Substitutions in an antibody Fv modelled against a bacterial carrier domain

Our target was a carrier domain-containing protein from bacteria, in a sequence that may be just one domain of it: MNKKKFLNEIEEIIEVDAETLSGDELLEDLEDWDSLAVMGFIAMVDRQFSMTLDAEKIGQCKSVNDLCGLLGDKVSK

The starting binder was an antibody Fv, with heavy and light variable domains: VH: EVQLVESGGGLVQPGGSLRLSCAASGFTLSGHRVHWVRQAPGKGLEWVARIGFSSGRTRYADSVKGRFTISADTSKNTAYLQMNSLRAEDTAVYYCARFTIKFTLNVPYEDYWGQGTLVTVSS VL: DIQMTQSPSSLSASVGDRVTITCRASQDIGDLLKYFVAWYQQKPGKAPKLLIYWYSRLQSGVPSRFSGSGSGTDFTLTISSLQPEDFATYYCQQYLLPPLTFGQGTKVEIK

In silico complex, binder last:
């Protein structure tokens, strides 16, 4: 998955328009980064990569780029 | 210096209407959600509605759906609760609140409540 | 909807007592629930005050005698040594799934 597709998955989860996110956004500034978004993110990662993300690691993320970092090499730059 | 202040409560007959206001000062509501939570006399807390201030997206408890409308005016940094078709069971103190429901550990968790405004629905 | 059931509904205690309040969710919705459980304190005529979020994280400015624990559907608020200012009503809350729901409350009274 390339980074543009990763950002689009996040945009769909938080219901903002495509090509809105750059990756530098702070999660604390995203109005809809809530419980449902976290559930959607965990489900997307499981579906796309068969990975089970640790919720505590998600909570430690500051930015959308940090979320991308949890996936390592599965997301190309 | 951060405050939420409710206003607009009062006595109203069944079937009547009221509009509550929740004005914020010391911080902006943009990028946040505002909630209304009510408490009937001698009873517990009941969540009523929320609005995302930037998105305008709303959710309602089933007990008020179709009768209450939450709205926001970003220019006035104020949320509103329009309450129509009021019933005796709507009698409560109504609080507005800003919960930090975002899933991040890297910022202080912030939780702000107003002082409440009393709505009494009685003939 | 997820209902939160608190136990006990009320209790009487003395200053210095250890107090334990429990809260049970009506549904097992997996491992995420605990990250979206909060505890509130409310005194008469006042708005609720957040004590605990993320089931066990202490809010800034809350005394360390308050603690939270739990897993699955079962959560606990503990006051290790009750102080005069702790006589209040306590509520648990889940904010994982809408509608947001509170427990019915536990009134802690002076013995």
């Amino acid at each position: 998955m390339n980074k543009k597709k990763f950002l689009n998955e996040i945009e769909e989860i938080i219901e903002v328009d495509a090509e809105t996110l750059s990756g530098d956004e702070l999660l604390e500034d995203l109005e809809d980064w809530d419980s449902l978004a976290v559930m959607g993110f965990i489900a997307m990662v499981d579906r796309q990569f068969s990975m089970t993300l640790d919720a505590e690691k998600i909570g430690q993320c500051k930015s959308v780029n940090d979320l991308c970092g949890l996936l390592g090499d599965k997301v190309s730059k | 210096e951060v405050q939420l202040v409710e206003s607009g409560g009062g006595l109203v007959q069944p079937g009547g209407s009221l509009r509550l206001s929740c004005a914020a000062s010391g911080f902006t509501l943009s990028g946040h959600r505002v909630h209304w939570v009510r408490q009937a006399p001698g009873k517990g807390l009941e969540w009523v509605a929320r609005i995302g201030f930037s998105s305008g997206r709303t959710r309602y408890a089933d007990s008020v759906k179709g009768r209450f409308t939450i709205s926001a005016d970003t220019s006035k940094n104020t949320a509103y609760l329009q309450m129509n078709s009021l019933r005796a069971e709507d009698t409560a103190v109504y609080y507005c609140a800003r919960f930090t429901i975002k899933f991040t550990l890297n910022v202080p968790y912030e939780d702000y409540w107003g002082q409440g405004t009393l709505v009494t629905v009685s003939s | 909807d997820i209902q939160m059931t608190q136990s006990p509904s009320s209790l009487s205690a003395s200053v210095g007592d250890r107090v334990t309040i429990t809260c049970r969710a009506s549904q097992d919705i997996g491992d995420l629930l605990k990250y979206f459980v909060a505890w509130y304190q409310q005194k008469p005529g006042k708005a609720p005050k957040l004590l605990i979020y993320w089931y066990s994280r202490l809010q800034s400015g809350v005394p360390s005698r308050f603690s939270g624990s739990g897993s699955g559907t079962d959560f606990t608020l503990t006051i290790s040594s009750l102080q005069p200012e702790d006589f209040a009503t306590y509520y648990c809350q889940q904010y994982l799934l809408p509608p947001l729901t509170f427990g019915q409350g536990t009134k802690v009274e002076i013995k």

Every structure and every effect on binding here came from computation, not from experiment. Binder residues carry H: for the heavy chain or L: for the light chain, and target residues have no prefix. Numbering runs sequentially along each chain rather than by an antibody scheme.

The site centred on an acidic loop of the target, L30 through D34, with E28 just before it and E15 nearby. Next came a helix bearing S35, L36, V38 and M39, and another running from A55 to Q60. In the starting model, CDR-H1 and CDR-H2 faced the acidic loop, CDR-H3 reached from E28 across to the helices, and the light chain lay against those helices. Each step was made on the best design so far and compared with it.

We began with L:Y35->Q, and once it was adopted, the binder was predicted to hold the target far more loosely. The tyrosine, in CDR-L1, had rested against A55 and E56. With glutamine there, the complex could not be placed reliably, so we had no new contacts to read. Perhaps a flexible amide could not replace the broad ring against that helix. We kept the starting design.

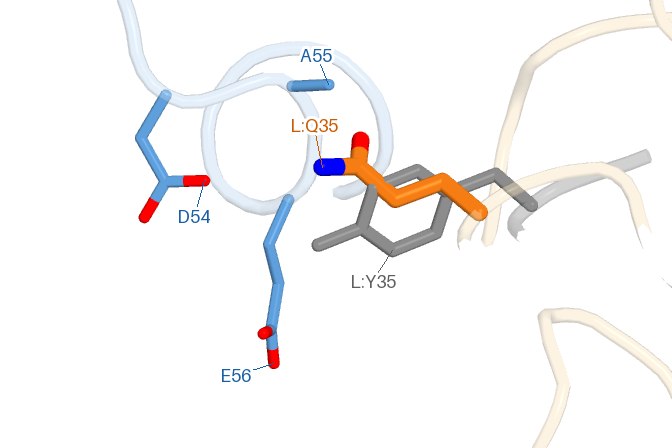
L:Y35->Q near D54, A55 and E56, with the old side chain in gray, the new one in orange and target residues in blue. These views use one predicted model apiece and draw its polar contacts as dashes; the description keeps to bonds found in a majority of the models.

The next step modified the binder through H:V107->P, and its predicted affinity held about steady. Valine at this CDR-H3 position had leaned on E28, and proline did the same. One small nonpolar side chain apparently served as well as another, and valine stayed.

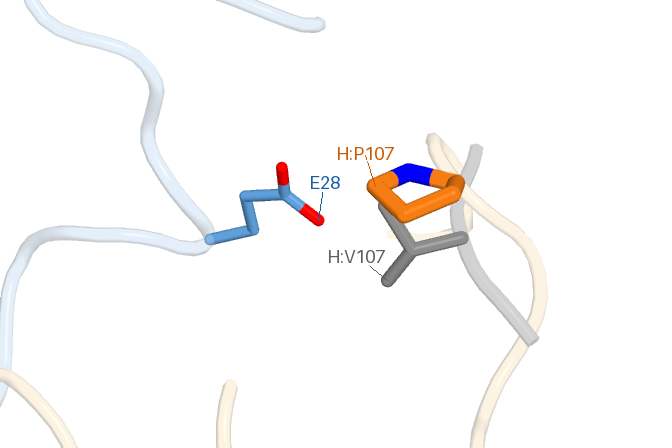
H:V107->P beside target residue E28.

For L:Y35->R, the model expected binding to fall steeply. Again the ring that had covered A55 and E56 was gone, and again no trustworthy arrangement of the complex emerged. Arginine might have paired with E56, but as it fared like glutamine, the likelier lesson was that the ring itself mattered. Tyrosine remained.

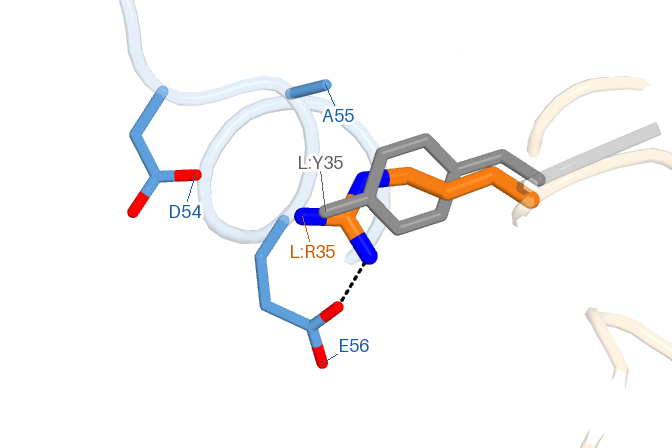
L:Y35->R near D54, A55 and E56.

The prediction for H:T104->I was essentially unaltered binding. This CDR-H3 threonine had sat against E28, and the larger isoleucine reached L27 as well. Meanwhile, neighbouring H:F103 lost a backbone hydrogen bond to W33. The gain and the loss may have cancelled, and the substitution was not kept.

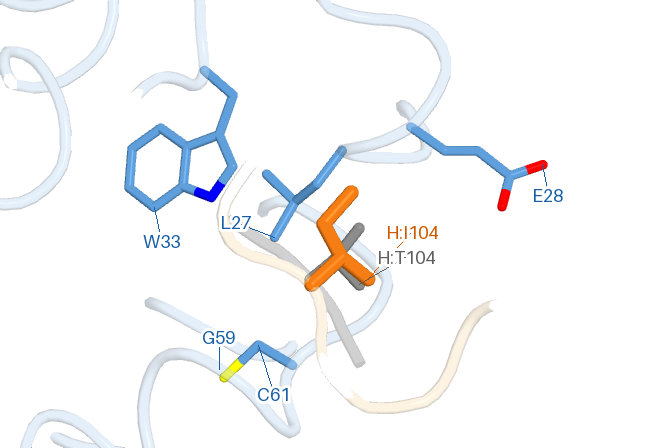
H:T104->I with L27, E28, W33, G59 and C61.

As for L:P98->A, the binder was predicted to bind more loosely. The proline, in CDR-L3, had nestled against L36, whereas alanine made no lasting contact with the target. The salt bridge from H:R50 to D34 also disappeared. Proline offers both a hydrophobic ring and a constrained backbone, and either could have been missed. We stayed with the starting design.

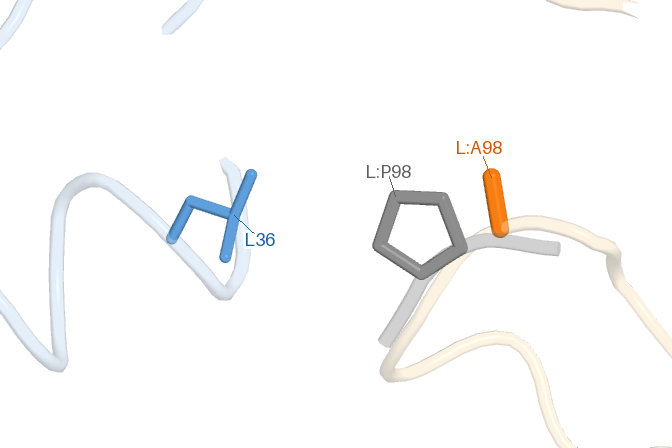
L:P98->A beside L36.

With H:S55->A/L:L32->N in place, modelled binding was weaker. In CDR-H2, the serine had hydrogen bonded to E31 through both backbone and hydroxyl, and alanine lost hold of the target. In CDR-L1, the leucine had lain against M39 and I42, while asparagine turned to A55 and hydrogen bonded to the backbone of L53 and A55. L:L97 also let go of M39. The new polar contacts seemingly did not repay the losses, though this step could not divide the blame. Neither substitution was kept.

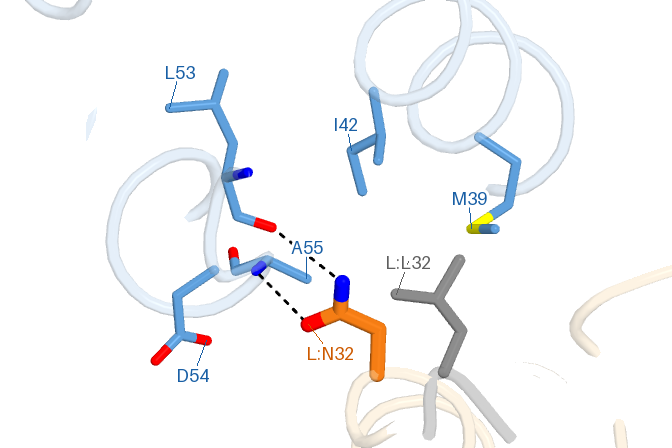
L:L32->N with M39, I42, L53, D54 and A55.

Then came H:T104->A, and predicted affinity stayed about level. Alanine gave up the threonine's contact with E28 and only grazed G59. Since neither enlarging nor trimming this side chain had mattered much, it probably contributed little. Threonine stayed.

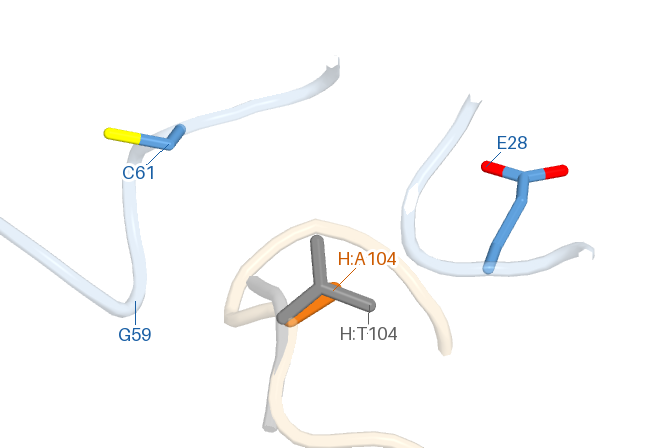
H:T104->A with E28, G59 and C61.

For H:R57->K/L:L96->I, the model expected binding to rise. The CDR-H2 lysine preserved the arginine's salt bridges to E15 and D32 and its hydrogen bond to the E15 backbone, though not the one to I14. In CDR-L3, isoleucine kept the backbone hydrogen bond to S35, and its side chain settled against S35 rather than M39. Elsewhere, H:L105 met E56 and L:L32 met V38, while H:R50 lost its salt bridge to D34 and L:L97 left M39.

That mixed exchange gave no clear explanation, and neither substitution could be credited alone. The pair was carried forward as the best design so far.

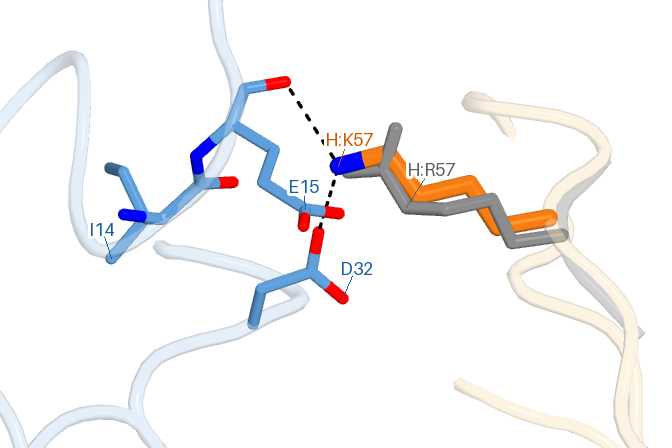
H:R57->K with I14, E15 and D32.

H:S54->R came back with predicted binding much as before. This CDR-H2 residue hydrogen bonded to E31 through its backbone, whether serine or arginine, and L:L97 regained M39. The new positive charge formed no salt bridge, so merely being near an acidic patch was apparently not enough. We retained serine.

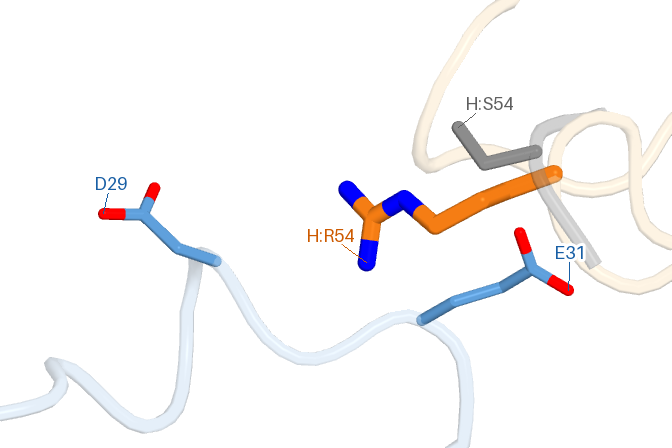
H:S54->R near D29 and E31.

Turning to H:R33->Y, the binder was predicted to bind more tightly. The CDR-H1 arginine had formed salt bridges with D32 and D34. Tyrosine instead laid its ring against E31 and hydrogen bonded to D32. Around it, the backbones of H:G31 and H:H32 gained hydrogen bonds to E31, and H:R50 recovered its salt bridge with D34, although H:K102 lost touch with L30 and L:L32 with M39.

So we had removed a positive charge facing an acidic loop, and the prediction improved. Plausibly the ring fitted the loop better while H:R50 took care of D34. This became the best design so far.

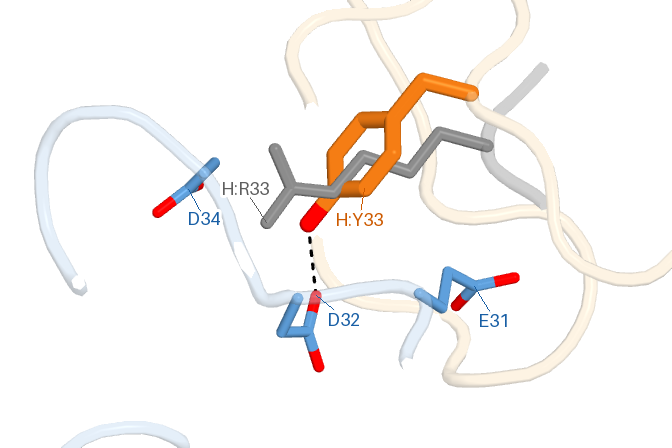
H:R33->Y with E31, D32 and D34.

Once H:G52->R/H:T104->S was introduced, the computed hold on the target loosened. The CDR-H2 glycine had only brushed E31, whereas arginine pressed against it and formed a salt bridge with D32. Serine gave up the threonine's contacts with L27 and E28, just skimming G59 and C61. H:N106 gained a hydrogen bond to the C61 backbone, but H:G31 and H:H32 lost theirs to E31, and H:R50 lost D34. The earlier tolerance at H:T104 cast suspicion on the arginine without proving the case. We kept neither.

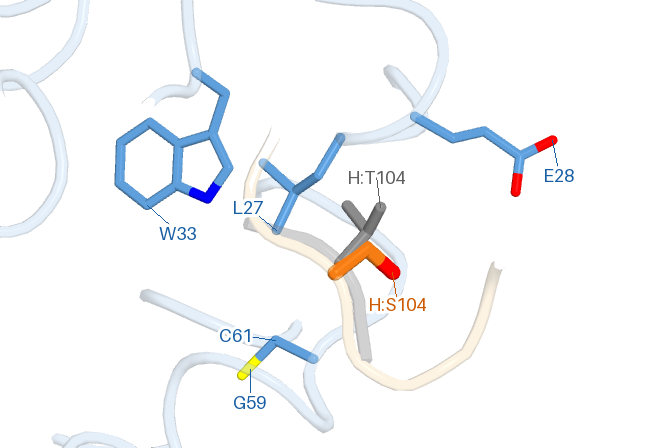
H:T104->S with L27, E28, W33, G59 and C61.

The binder was next changed through H:G52->T alone, and its predicted affinity fell. Threonine made fuller contact with E31 than glycine had, H:Y33 gained a hydrogen bond to the E31 backbone, and L:L32 returned to M39. But H:H32, H:F53 and H:S55 each lost hydrogen bonding to E31. Even a modest side chain here seemed to disturb the arrangement around that glutamate, so glycine stayed.

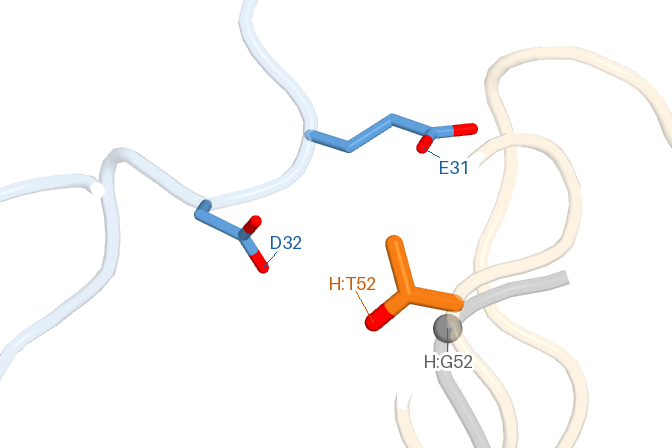
H:G52->T near E31 and D32.

For L:P98->M, the model expected binding to fall. Methionine is hydrophobic and long, yet it did not maintain proline's contact with L36 or find another. L:L32 picked up M39, while H:G31, H:H32 and H:S54 lost hydrogen bonds to E31. With both alanine and methionine falling short, proline's particular shape or rigidity looked important, and we kept it.

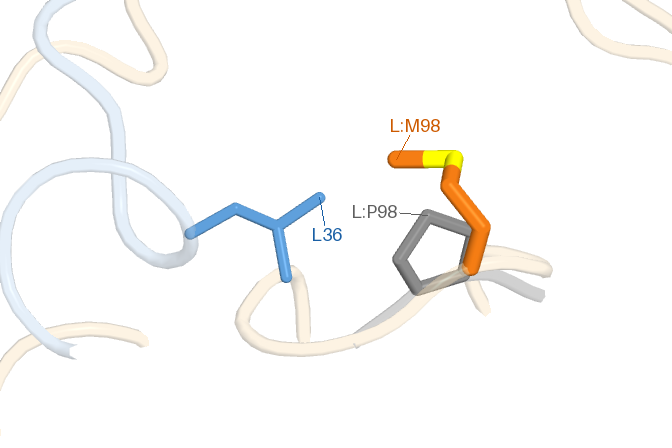
L:P98->M beside L36.

The prediction for H:G52->Q was impaired binding. Where glycine had scarcely reached E31, glutamine lay against it and hydrogen bonded to D32, and L:L32 also met A55. However, H:Y33 lost its own bond to D32, and the backbones of H:H32 and H:S55 lost theirs to E31. Every side chain tried here had added direct contact while neighbours lost some, which suggested that glycine left room they needed. It stayed.

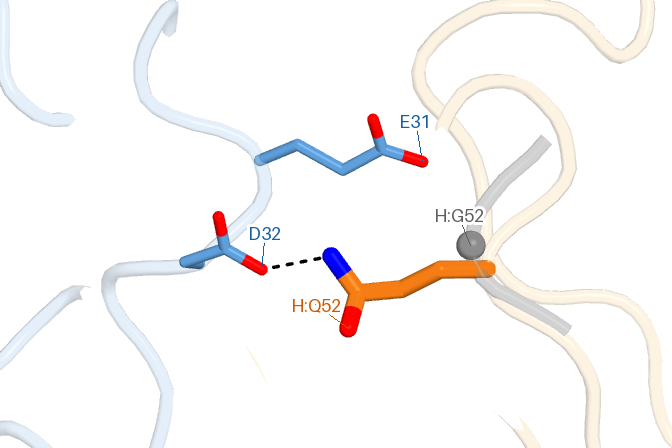
H:G52->Q near E31 and D32.

As for H:I101->P, the binder was predicted to bind about as well as the best design so far. The CDR-H3 isoleucine had rested on D34, and proline had no persistent target contact. H:G31 and H:H32 lost their hydrogen bonds to E31, and H:K57 lay less closely against D32. The contacts did not explain why this cost so little, but it warned us against leaning on those CDR-H1 bonds to explain other steps. Isoleucine was retained.

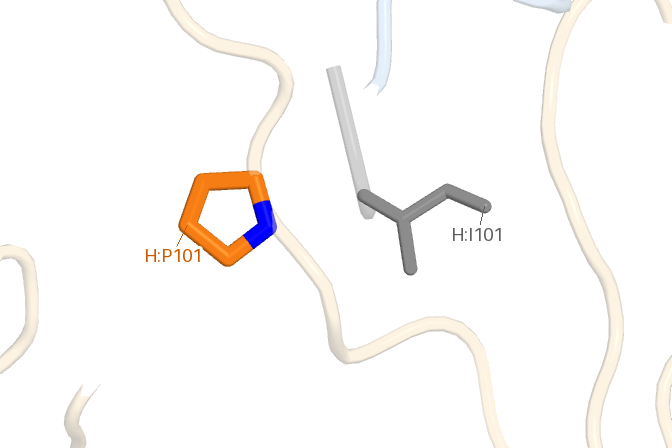
H:I101->P, with the old binder laid onto the new pose and no target residue close enough to be drawn.

With H:F53->R/H:S55->N adopted, the modelled binder held the target more loosely. Both original CDR-H2 residues had hydrogen bonded to E31. Arginine merely lay against it, forming no salt bridge, and asparagine only grazed D32. H:G31 and H:H32 also lost E31 and H:R50 lost D34, while H:N106 gained a bond to the C61 backbone. The weakened grip on E31 was a likely cause, though we could not assign it to either substitution. Both were dropped.

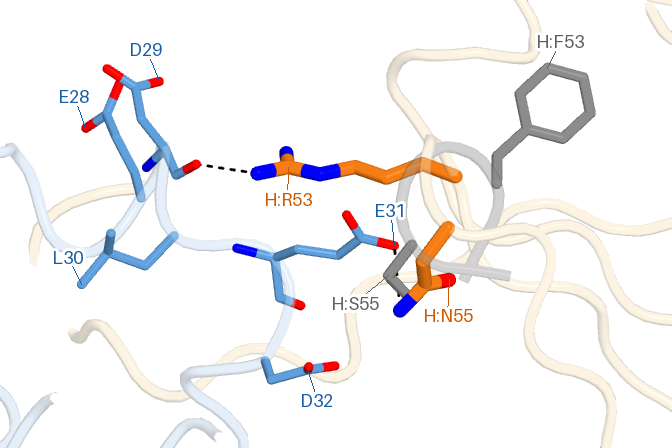
H:F53->R/H:S55->N with E28, D29, L30, E31 and D32.

We then modified the binder through H:V107->S, and its predicted affinity rose. Valine had simply leaned on E28, whereas serine hydrogen bonded to it, with no other contacts changing. A hydroxyl is a natural partner for a carboxylate, which could explain why serine helped where proline had not. This became the best design so far.

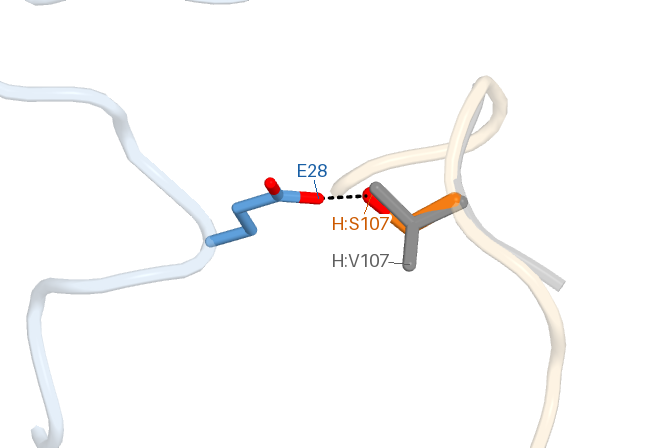
H:V107->S beside E28.

For H:S55->A on its own, the model expected binding to fall sharply. Alanine preserved the backbone hydrogen bond to E31 but lacked the hydroxyl that had also bonded to it. Nothing else changed among the contacts, so that hydroxyl appeared to matter greatly, in keeping with the weaker predictions for both earlier pairs that replaced this serine. We kept serine.

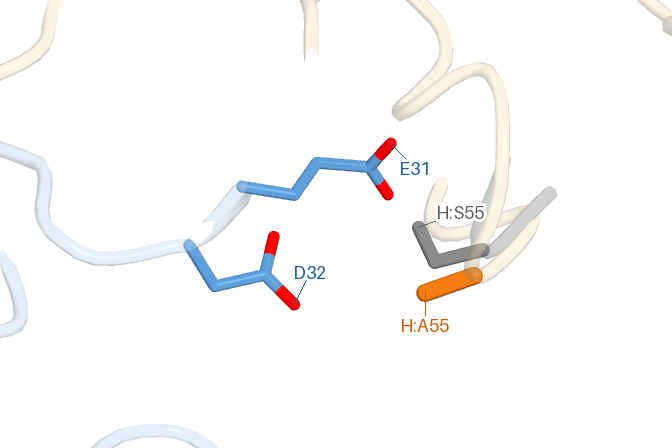
H:S55->A near E31 and D32.

The best design overall thus carried H:R33->Y/H:R57->K/H:V107->S/L:L96->I. It had a confidently modelled interface and was predicted to bind far better than the starting design.

Its sequence was: VH: EVQLVESGGGLVQPGGSLRLSCAASGFTLSGHYVHWVRQAPGKGLEWVARIGFSSGKTRYADSVKGRFTISADTSKNTAYLQMNSLRAEDTAVYYCARFTIKFTLNSPYEDYWGQGTLVTVSS VL: DIQMTQSPSSLSASVGDRVTITCRASQDIGDLLKYFVAWYQQKPGKAPKLLIYWYSRLQSGVPSRFSGSGSGTDFTLTISSLQPEDFATYYCQQYILPPLTFGQGTKVEIK

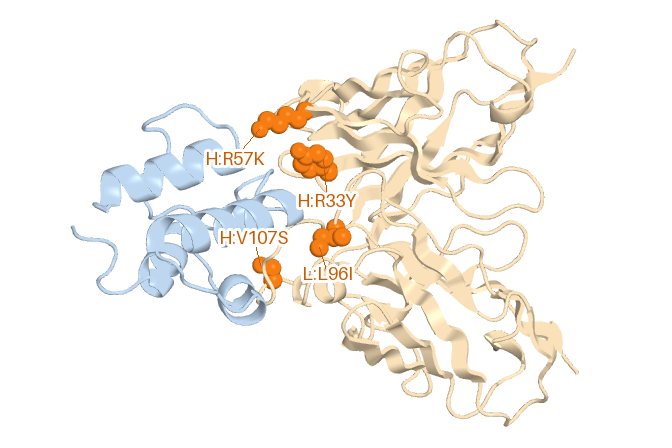
The whole final complex, with the target in pale blue, the binder in pale orange and the side chains that differ from the start as orange spheres.

So what did this target want? Along its acidic stretch, the predictions favored well-placed hydroxyls: serine at H:55 for E31, tyrosine at H:33 for E31 and D32, and serine at H:107 for E28, with glycine left at H:52. Positive charge sat at H:K57, facing E15 and D32, and at H:R50, facing D34, although the lysine was only tested together with L:I96.

Against the helices, the predictions favored proline at L:98 beside L36 and, in the starting design where it was tested, tyrosine at L:35. H:K102, H:F103 and H:L105 made broad contact with the target but were never varied, so their needs remained untested. H:54, H:101 and H:104 tolerated the single substitutions tried there.

The predictions argued against filling the space at H:52, removing the hydroxyl at H:55, or replacing the rings at L:35 and L:98. Nor did they reward adding arginine simply because the target was acidic. They favored side chains that fitted the site and left their neighbours' hydrogen bonds to E31 and D32 in place.